The target is a TIGR03067 domain-containing protein from Verrucomicrobiota. Its binding site spans several strands and their neighbouring loops, mixing hydrophobic side chains with many acidic ones.

Target sequence: MMKTILKYSILLTLTTLLTLTTQAADLDRLAGKWVVEKTNDDGQKLKQIIEITGDKFKFWIQTPEGQTMIYATGEAKTEKAGDLRILKLTDIKAGESENNIADIYDDRTIVYRTGYRTLTLATNFESYRDEEPSLDVYKKQN

The starting design, an 88-residue minibinder and the first running best: SDEEAARRLRERLESLSPEQQAELLKIFRAFLRMREYPGGVSDSEALAVFASSGDEPTPETVEVFVAFYLRSPQLRERLERVLRRLEQ

The predicted pose of the binder on its target:
Amino acid sequence: MMKTILKYSILLTLTTLLTLTTQAADLDRLAGKWVVEKTNDDGQKLKQIIEITGDKFKFWIQTPEGQTMIYATGEAKTEKAGDLRILKLTDIKAGESENNIADIYDDRTIVYRTGYRTLTLATNFESYRDEEPSLDVYKKQN
Amino acid sequence: SDEEAARRLRERLESLSPEQQAELLKIFRAFLRMREYPGGVSDSEALAVFASSGDEPTPETVEVFVAFYLRSPQLRERLERVLRRLEQ
Repeated sequence: MMKTILKYSILLTLTTLLTLTTQAADLDRLAGKWVVEKTNDDGQKLKQIIEITGDKFKFWIQTPEGQTMIYATGEAKTEKAGDLRILKLTDIKAGESENNIADIYDDRTIVYRTGYRTLTLATNFESYRDEEPSLDVYKKQN
Repeated sequence: SDEEAARRLRERLESLSPEQQAELLKIFRAFLRMREYPGGVSDSEALAVFASSGDEPTPETVEVFVAFYLRSPQLRERLERVLRRLEQ
């Protein structure tokens, strides 16, 4: 009886450690600053940046002059959904600058794929989303 | 009906304290900015209304909020989460 309880405790501990190690390795692959350039509806060229550090993310959009148009931060986690790799962004705060952000009460579930210095993100595919689905290929910045 | 839902929503917004109204505007501004990515012209127009509003609601900001609340069940549910958090 005591040996059985100990076996379950050890198994649970090992499973937890394995899960944390796998998530840390996936987040390490995502670590860094990723940039894509996009053109808005007004024809303005914008840099769209996601930076992943540990289990945190930063996201911002810059004008060519370097002015920040939006800034967001929060937590980053990885999961698997069948054959898909999922990046979950949670506890998102967003606003017009790093010093002027608020909780937006919205999480993001993103399908991702990595390649040689590329990060492909597919967003807004959830059935409850009314935003337009998008596919963006970011390139690693250093 | 949409007319009744809009009327109830306007009454609910009016019942918020000035501090709650300011916080709602801040949250909704951030929400709209995040939806603009990857850019939609219609959301950019809504942001322009909110850029001029400051911390006090205007008739224009209320009507934008109502329009988004009625746009889809998904938007309504998201905005309901915001309102419930502010009201507690």

All structures and binding outcomes here are computational estimates, and none has been measured.

## K26L + R33V + L75M

If the running best acquires K26L + R33V + L75M, which way does binding move? Sharply downward, the prediction says. In binder helix 2, Lys26 hydrogen-bonds to the backbone of target Ile101, while Arg33 bonds to the backbone of target Met69 and forms a salt bridge with Glu96. Binder Leu75, in helix 5, rests against target Asp130. The variant has no reliable bound position, plausibly because hydrophobic side chains cannot keep those polar links, though no single replacement can be blamed.

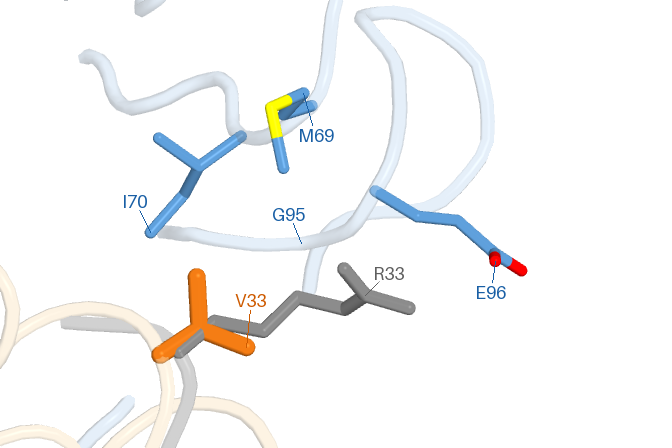
R33V overlaid on the earlier pose, with the old side chain gray, the new one orange, and target Met69, Ile70 and Glu96 blue. Here and below, any dashes link polar atoms that lie close in one sampled model; the text follows the consensus of the predictions, so the two can differ.

## K26H + E77R

Would the K26H + E77R variant lose grip on the target? Yes, its modelled grip loosens greatly. Binder Lys26 lies against target Ile101 and Ala102, whereas binder Glu77, in helix 5, has no lasting contact. The variant cannot be placed with confidence, so what the new side chains do is unclear.

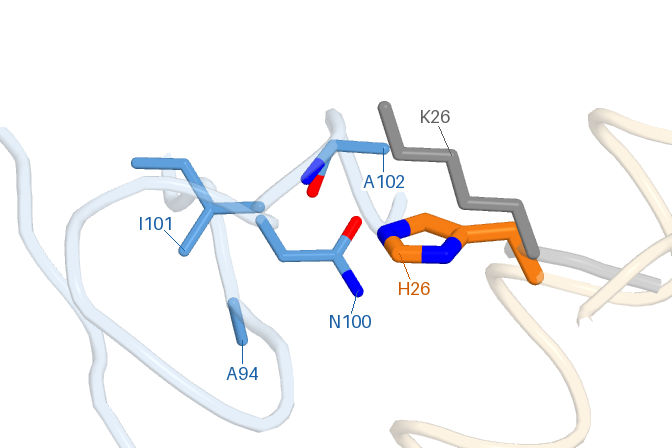
K26H beside target Ala94, Asn100, Ile101 and Ala102.

## K26H

Does K26H alone enhance affinity over the running best? No, predicted affinity is greatly diminished, and no dependable pose emerges. In this background, the shorter, stiffer histidine may be unable to replace the lysine's hydrogen bond to target Ile101.

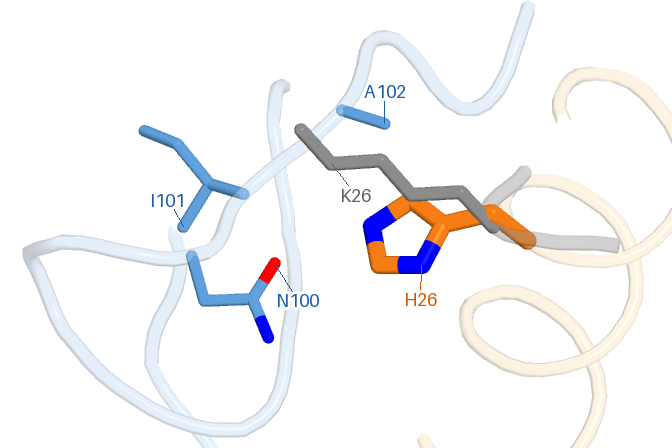
K26H overlaid on the earlier pose, near target Asn100, Ile101 and Ala102.

## M34L

Is the M34L variant going to bind worse? Yes, it is predicted to. Binder Met34, in helix 2, nestles against target Ile70, Ala72 and Ala94. Leucine is also hydrophobic, but its branched shape may fit this patch less well than flexible methionine. Its own contacts are uncertain.

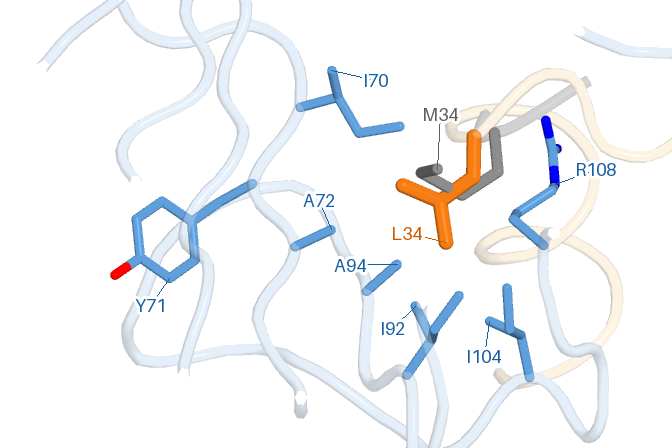
M34L overlaid on the earlier pose, near target Ile70, Ala72 and Ala94.

## Y37D + G39H

Where does binding go if the running best takes on Y37D + G39H? Far downward, by computation. Binder Tyr37 reaches from a loop to target Gln48, Phe59 and Ile61, while binder Gly39 has no regular partner. No convincing complex results. Trading an aromatic ring for a small charge probably costs packing, though losing glycine could also strain the loop.

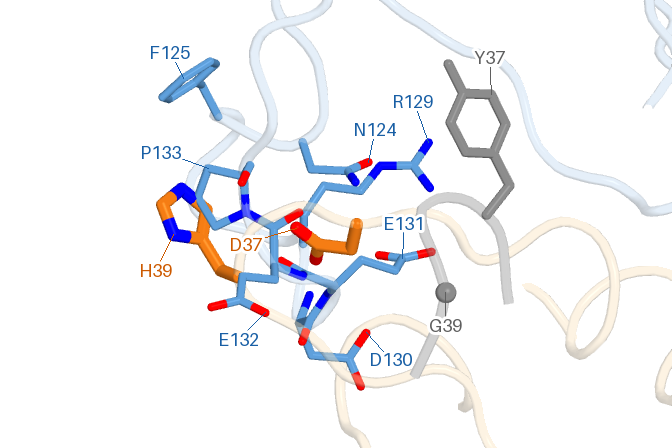
Y37D + G39H overlaid on the earlier pose, with target Arg129, Asp130 and Glu131.

## L70V + V82A

Would the L70V + V82A variant lose its hold? No, its predicted hold tightens greatly, and it becomes the running best. Binder position 70, in helix 4, has no steady target contact before or after. In binder helix 5, Ala82 meets target Tyr105 as valine does.

Elsewhere, binder Lys26 moves its hydrogen bond from target Ile101 to Asn100, binder Ile27 gains contact with target Ile104, and binder Arg29 pairs with target Glu96. The smaller side chains may let the helices settle more favorably, but neither replacement can be credited alone.

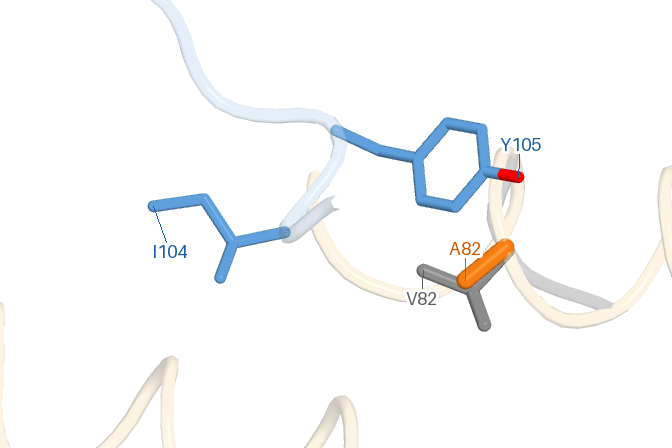
V82A beside target Ile104 and Tyr105.

## K26H + E77R + R78M

Does K26H + E77R + R78M show enhanced affinity over the running best? Yes, computed affinity is enhanced, and all three replacements carry forward. Binder Arg77 forms salt bridges with target Asp106 and Asp107 and leans on Tyr128, suiting an acidic loop that glutamate leaves unengaged. Binder Met78 lies against target Ile104 and Asp106, giving up arginine's salt bridges to target Asp106, Asp130 and Glu131 but also its closeness to the like-charged Arg129.

The pose shifts, and binder His26 hydrogen-bonds to the backbone of target Ala94 in place of lysine's bond to Asn100. Binder Met34 leaves target Ala72 and Ala94, while binder Tyr37 gains target Met69. Since K26H + E77R fares badly in the starting design, its value seems to depend on Met78, the preceding L70V + V82A, or both.

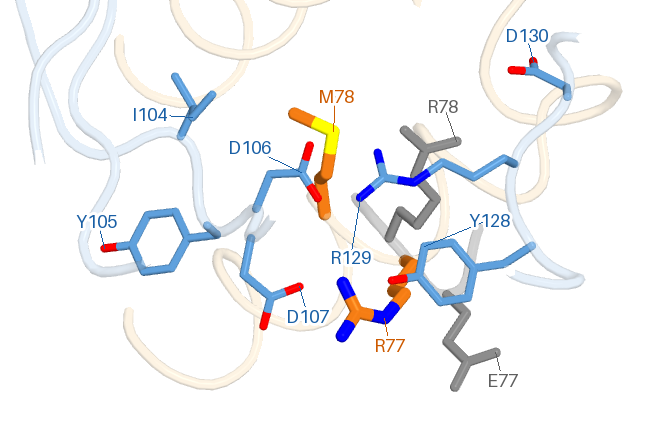
R78M and E77R with target Ile104, Asp106, Asp107 and Tyr128.

## A30F

Is the A30F variant going to bind worse? Yes, much worse in the model. Binder Ala30, in helix 2, touches target Ala94, and phenylalanine adds target Ile70, Gly95 and Ile104. However, binder Arg33 loses its bond to target Met69, and binder Met34 and Arg35 lose their packing against target Ile104 and Glu131 respectively. The ring appears to gain contacts by crowding out its neighbours.

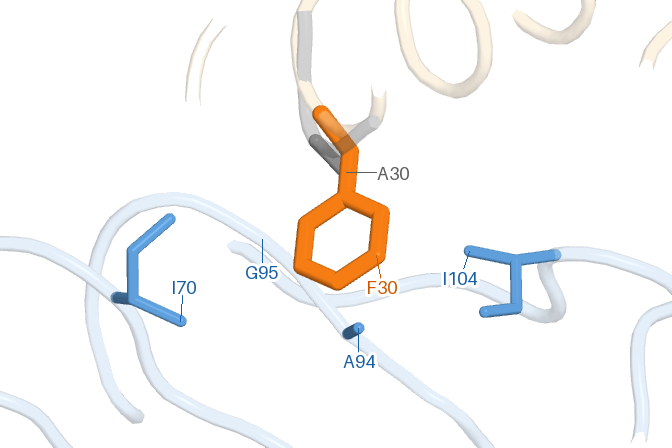
A30F among target Ile70, Ala94, Gly95 and Ile104.

## P38A

Suppose the running best acquires P38A: which way does binding move? Steeply downward, according to the prediction. Binder Pro38 only grazes target Lys38, Gln48, Phe59 and Ser134, and alanine brushes just the lysine. Such light contacts hardly explain the drop, but proline's rigidity may shape the loop carrying binder Tyr37.

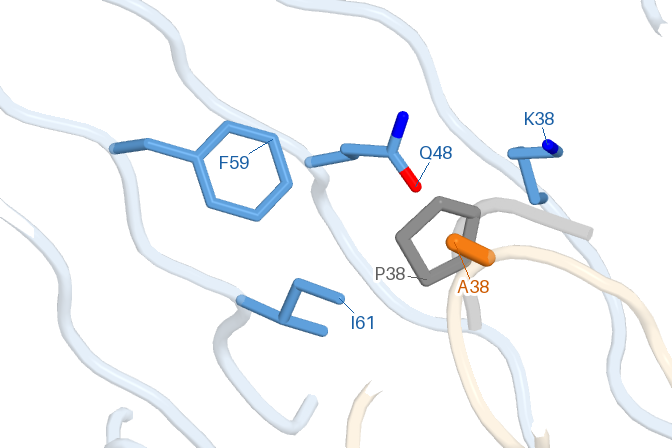
P38A near target Lys38, Gln48, Phe59 and Ile61.

## A30F + M34Q + P57L

Would A30F + M34Q + P57L loosen the binder's grip? Yes, a severe loosening is predicted, with no trustworthy pose. Besides enlarging binder position 30, it puts a polar amide where binder Met34 meets target Ile70 and Ile104, a likely mismatch. Binder Pro57, in a loop, has no stable target contact.

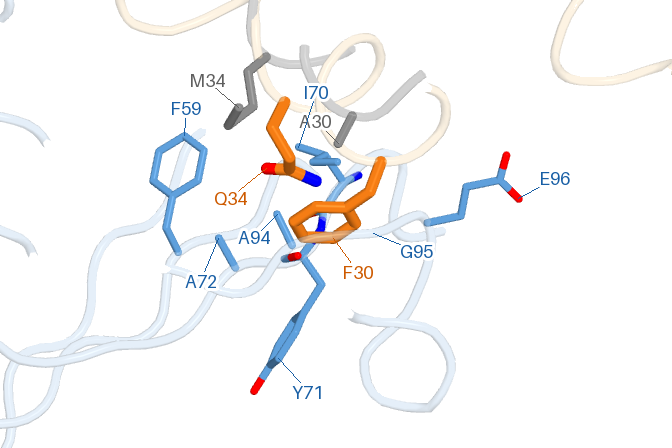
A30F and M34Q overlaid on the earlier pose, near target Ile70, Ala72 and Ala94.

## A30F + P57L

Does A30F + P57L improve on the affinity of the running best? No, expected affinity is far lower, and the binder's placement is unresolved. Keeping binder Met34 is therefore no rescue. Crowding near target Ala94 would fit all the Phe30 variants, while the effect of P57L remains unknown.

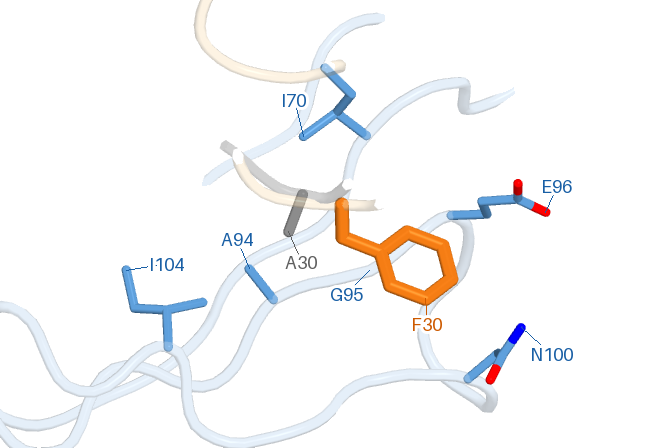
A30F with target Ile70, Ala94, Glu96 and Ile104.

## P73R

Will the P73R variant bind the target worse? Yes, far worse, as modelled. Binder Pro73 begins helix 5 and sits against target Tyr128, and with arginine no clear pose is found. Proline's compact ring probably suits both the aromatic partner and the start of a helix.

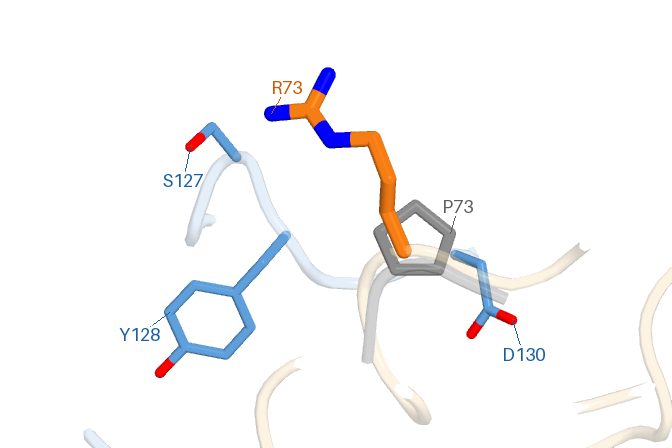
P73R overlaid on the earlier pose, near target Ser127, Tyr128 and Asp130.

## P38I + P73L + A82M

In which direction does P38I + P73L + A82M push binding? Strongly downward, the computation suggests, leaving the new contacts undefined. The binder loses loop residue Pro38 and also Pro73, the partner of target Tyr128, both already sensitive to replacement. It gains bulk facing target Tyr105 too, and any of these could contribute.

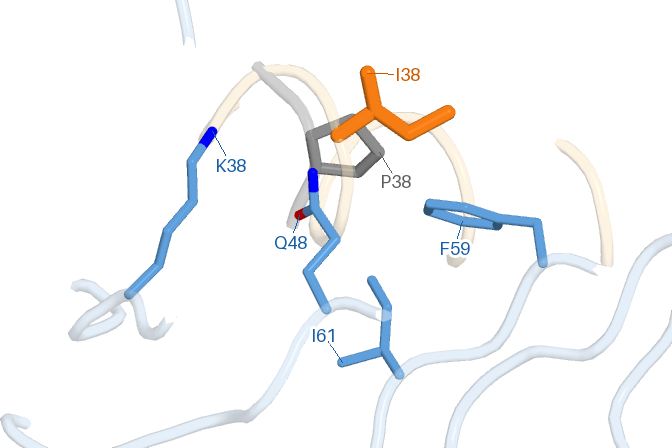
P38I overlaid on the earlier pose, near target Lys38, Gln48, Phe59 and Ile61.

## R77K

If the R77K variant were made, would it lose grip? Yes, its grip is expected to loosen. Binder Lys77 still touches target Tyr128 but lacks the salt bridges to Asp106 and Asp107. Positive charge alone seems insufficient: arginine's longer reach and broad guanidinium group may be what engages both acids.

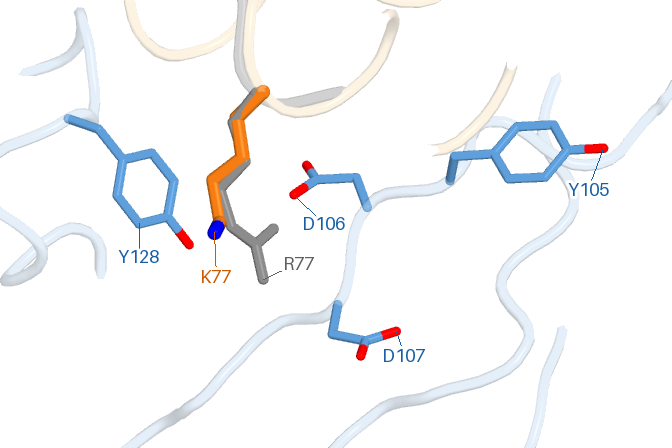
R77K beside target Asp106, Asp107 and Tyr128.

## L79I

Does L79I show higher affinity than the running best? Yes, predicted affinity rises, and this variant becomes the running best. Neither leucine nor isoleucine at binder position 79, in helix 5, makes a persistent target contact, so contacts do not explain the gain. A change in the binder's internal packing is one possibility.

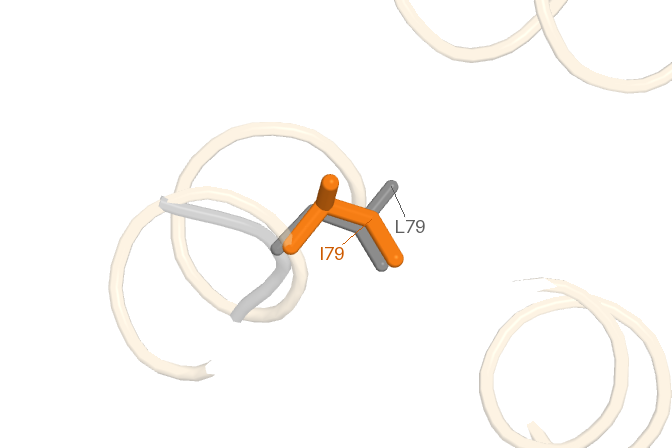
L79I, with no target residue close enough to draw.

## R33Y + S72D + Q74F

Is R33Y + S72D + Q74F going to bind worse? Yes, the predicted loss is large, and no firm pose remains. Binder Arg33 links to target Met69 and Glu96, and binder loop residue Ser72 hydrogen-bonds to target Asp130. Binder Gln74, in helix 5, bonds with target Tyr128 and Asp130, partly through its backbone. Tyrosine cannot keep the salt bridge, aspartate may repel target Asp130, and phenylalanine lacks glutamine's amide, but these effects cannot be separated.

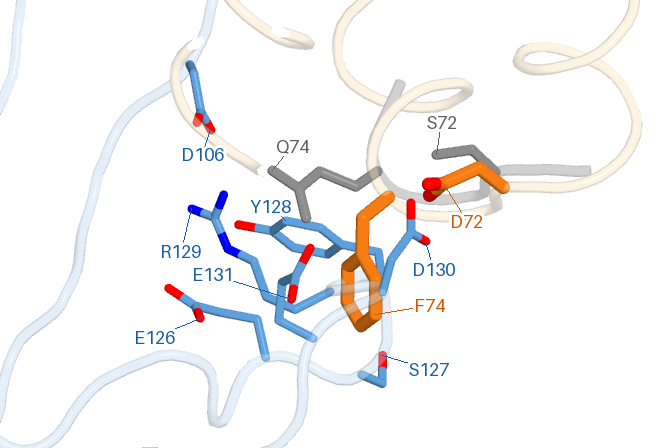
Q74F and S72D overlaid on the earlier pose, near target Tyr128, Arg129 and Asp130.

## F31Y + P73R

If the running best acquires F31Y + P73R, where does binding head? A long way down, by prediction, with no assured placement. Binder Phe31, in helix 2, only skims target Asp130. Removing binder Pro73 from target Tyr128 may be enough to explain the loss, given the earlier P73R variant, so the tyrosine cannot be judged.

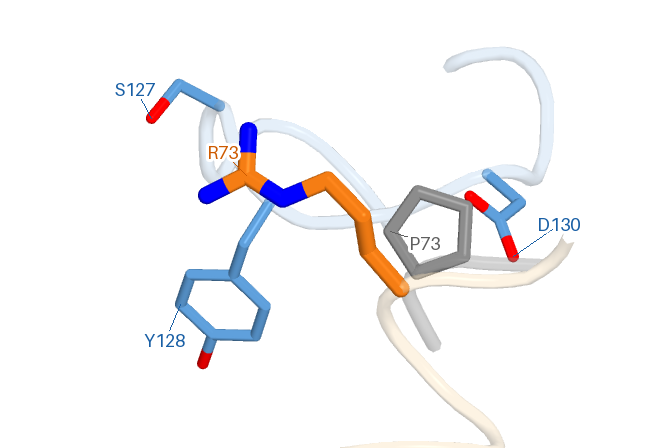
P73R beside target Ser127, Tyr128 and Asp130.

## What the target wants

Which design comes out best overall? The one carrying K26H + L70V + E77R + R78M + L79I + V82A, which has a confidently modelled interface and is predicted to bind far better than the start.

Its sequence: SDEEAARRLRERLESLSPEQQAELLHIFRAFLRMREYPGGVSDSEALAVFASSGDEPTPETVEVFVAFYVRSPQLRRMIERALRRLEQ

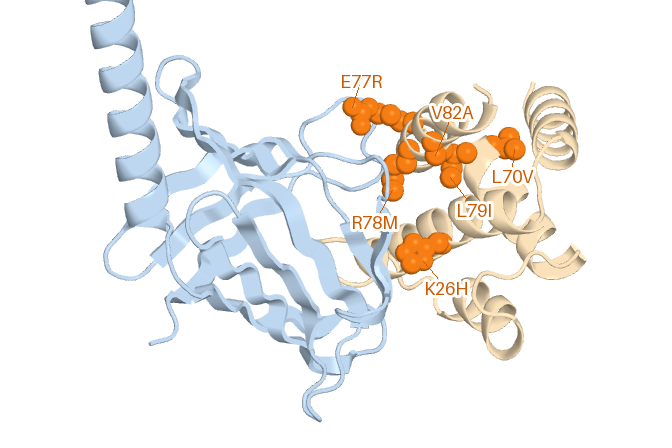
The whole final complex, with the target pale blue, the binder pale orange and side chains that differ from the start as orange spheres.

What do the predictions favor? They favor two helices and their adjoining loops, with arginines facing acids and hydrophobic side chains between them. On binder helix 2, Arg29 and Arg33 pair with target Glu96, and Arg35 with target Asp130. Binder Ile27 and flexible Met34 together cover target Ile70, Ile104 and Tyr105. Binder position 26 supplies a hydrogen bond, with histidine succeeding only alongside other replacements. In the following binder loop, aromatic Tyr37 lies on the target's strands, with rigid Pro38 beside it.

Around binder helix 5, the favored arrangement has polar Ser72 and Gln74 bonding to target Asp130, Pro73 against target Tyr128, and arginine rather than lysine at 77 for target Asp106 and Asp107. Binder Met78 covers target Ile104, while binder Arg81, small Ala82 and Arg85 gather around target Tyr105. Off the interface, isoleucine is preferred to leucine at binder position 79.

The predictions disfavor a bulky ring at binder position 30, leucine at 34, replacing Pro38 or Pro73, and combinations that remove Arg33 or Tyr37.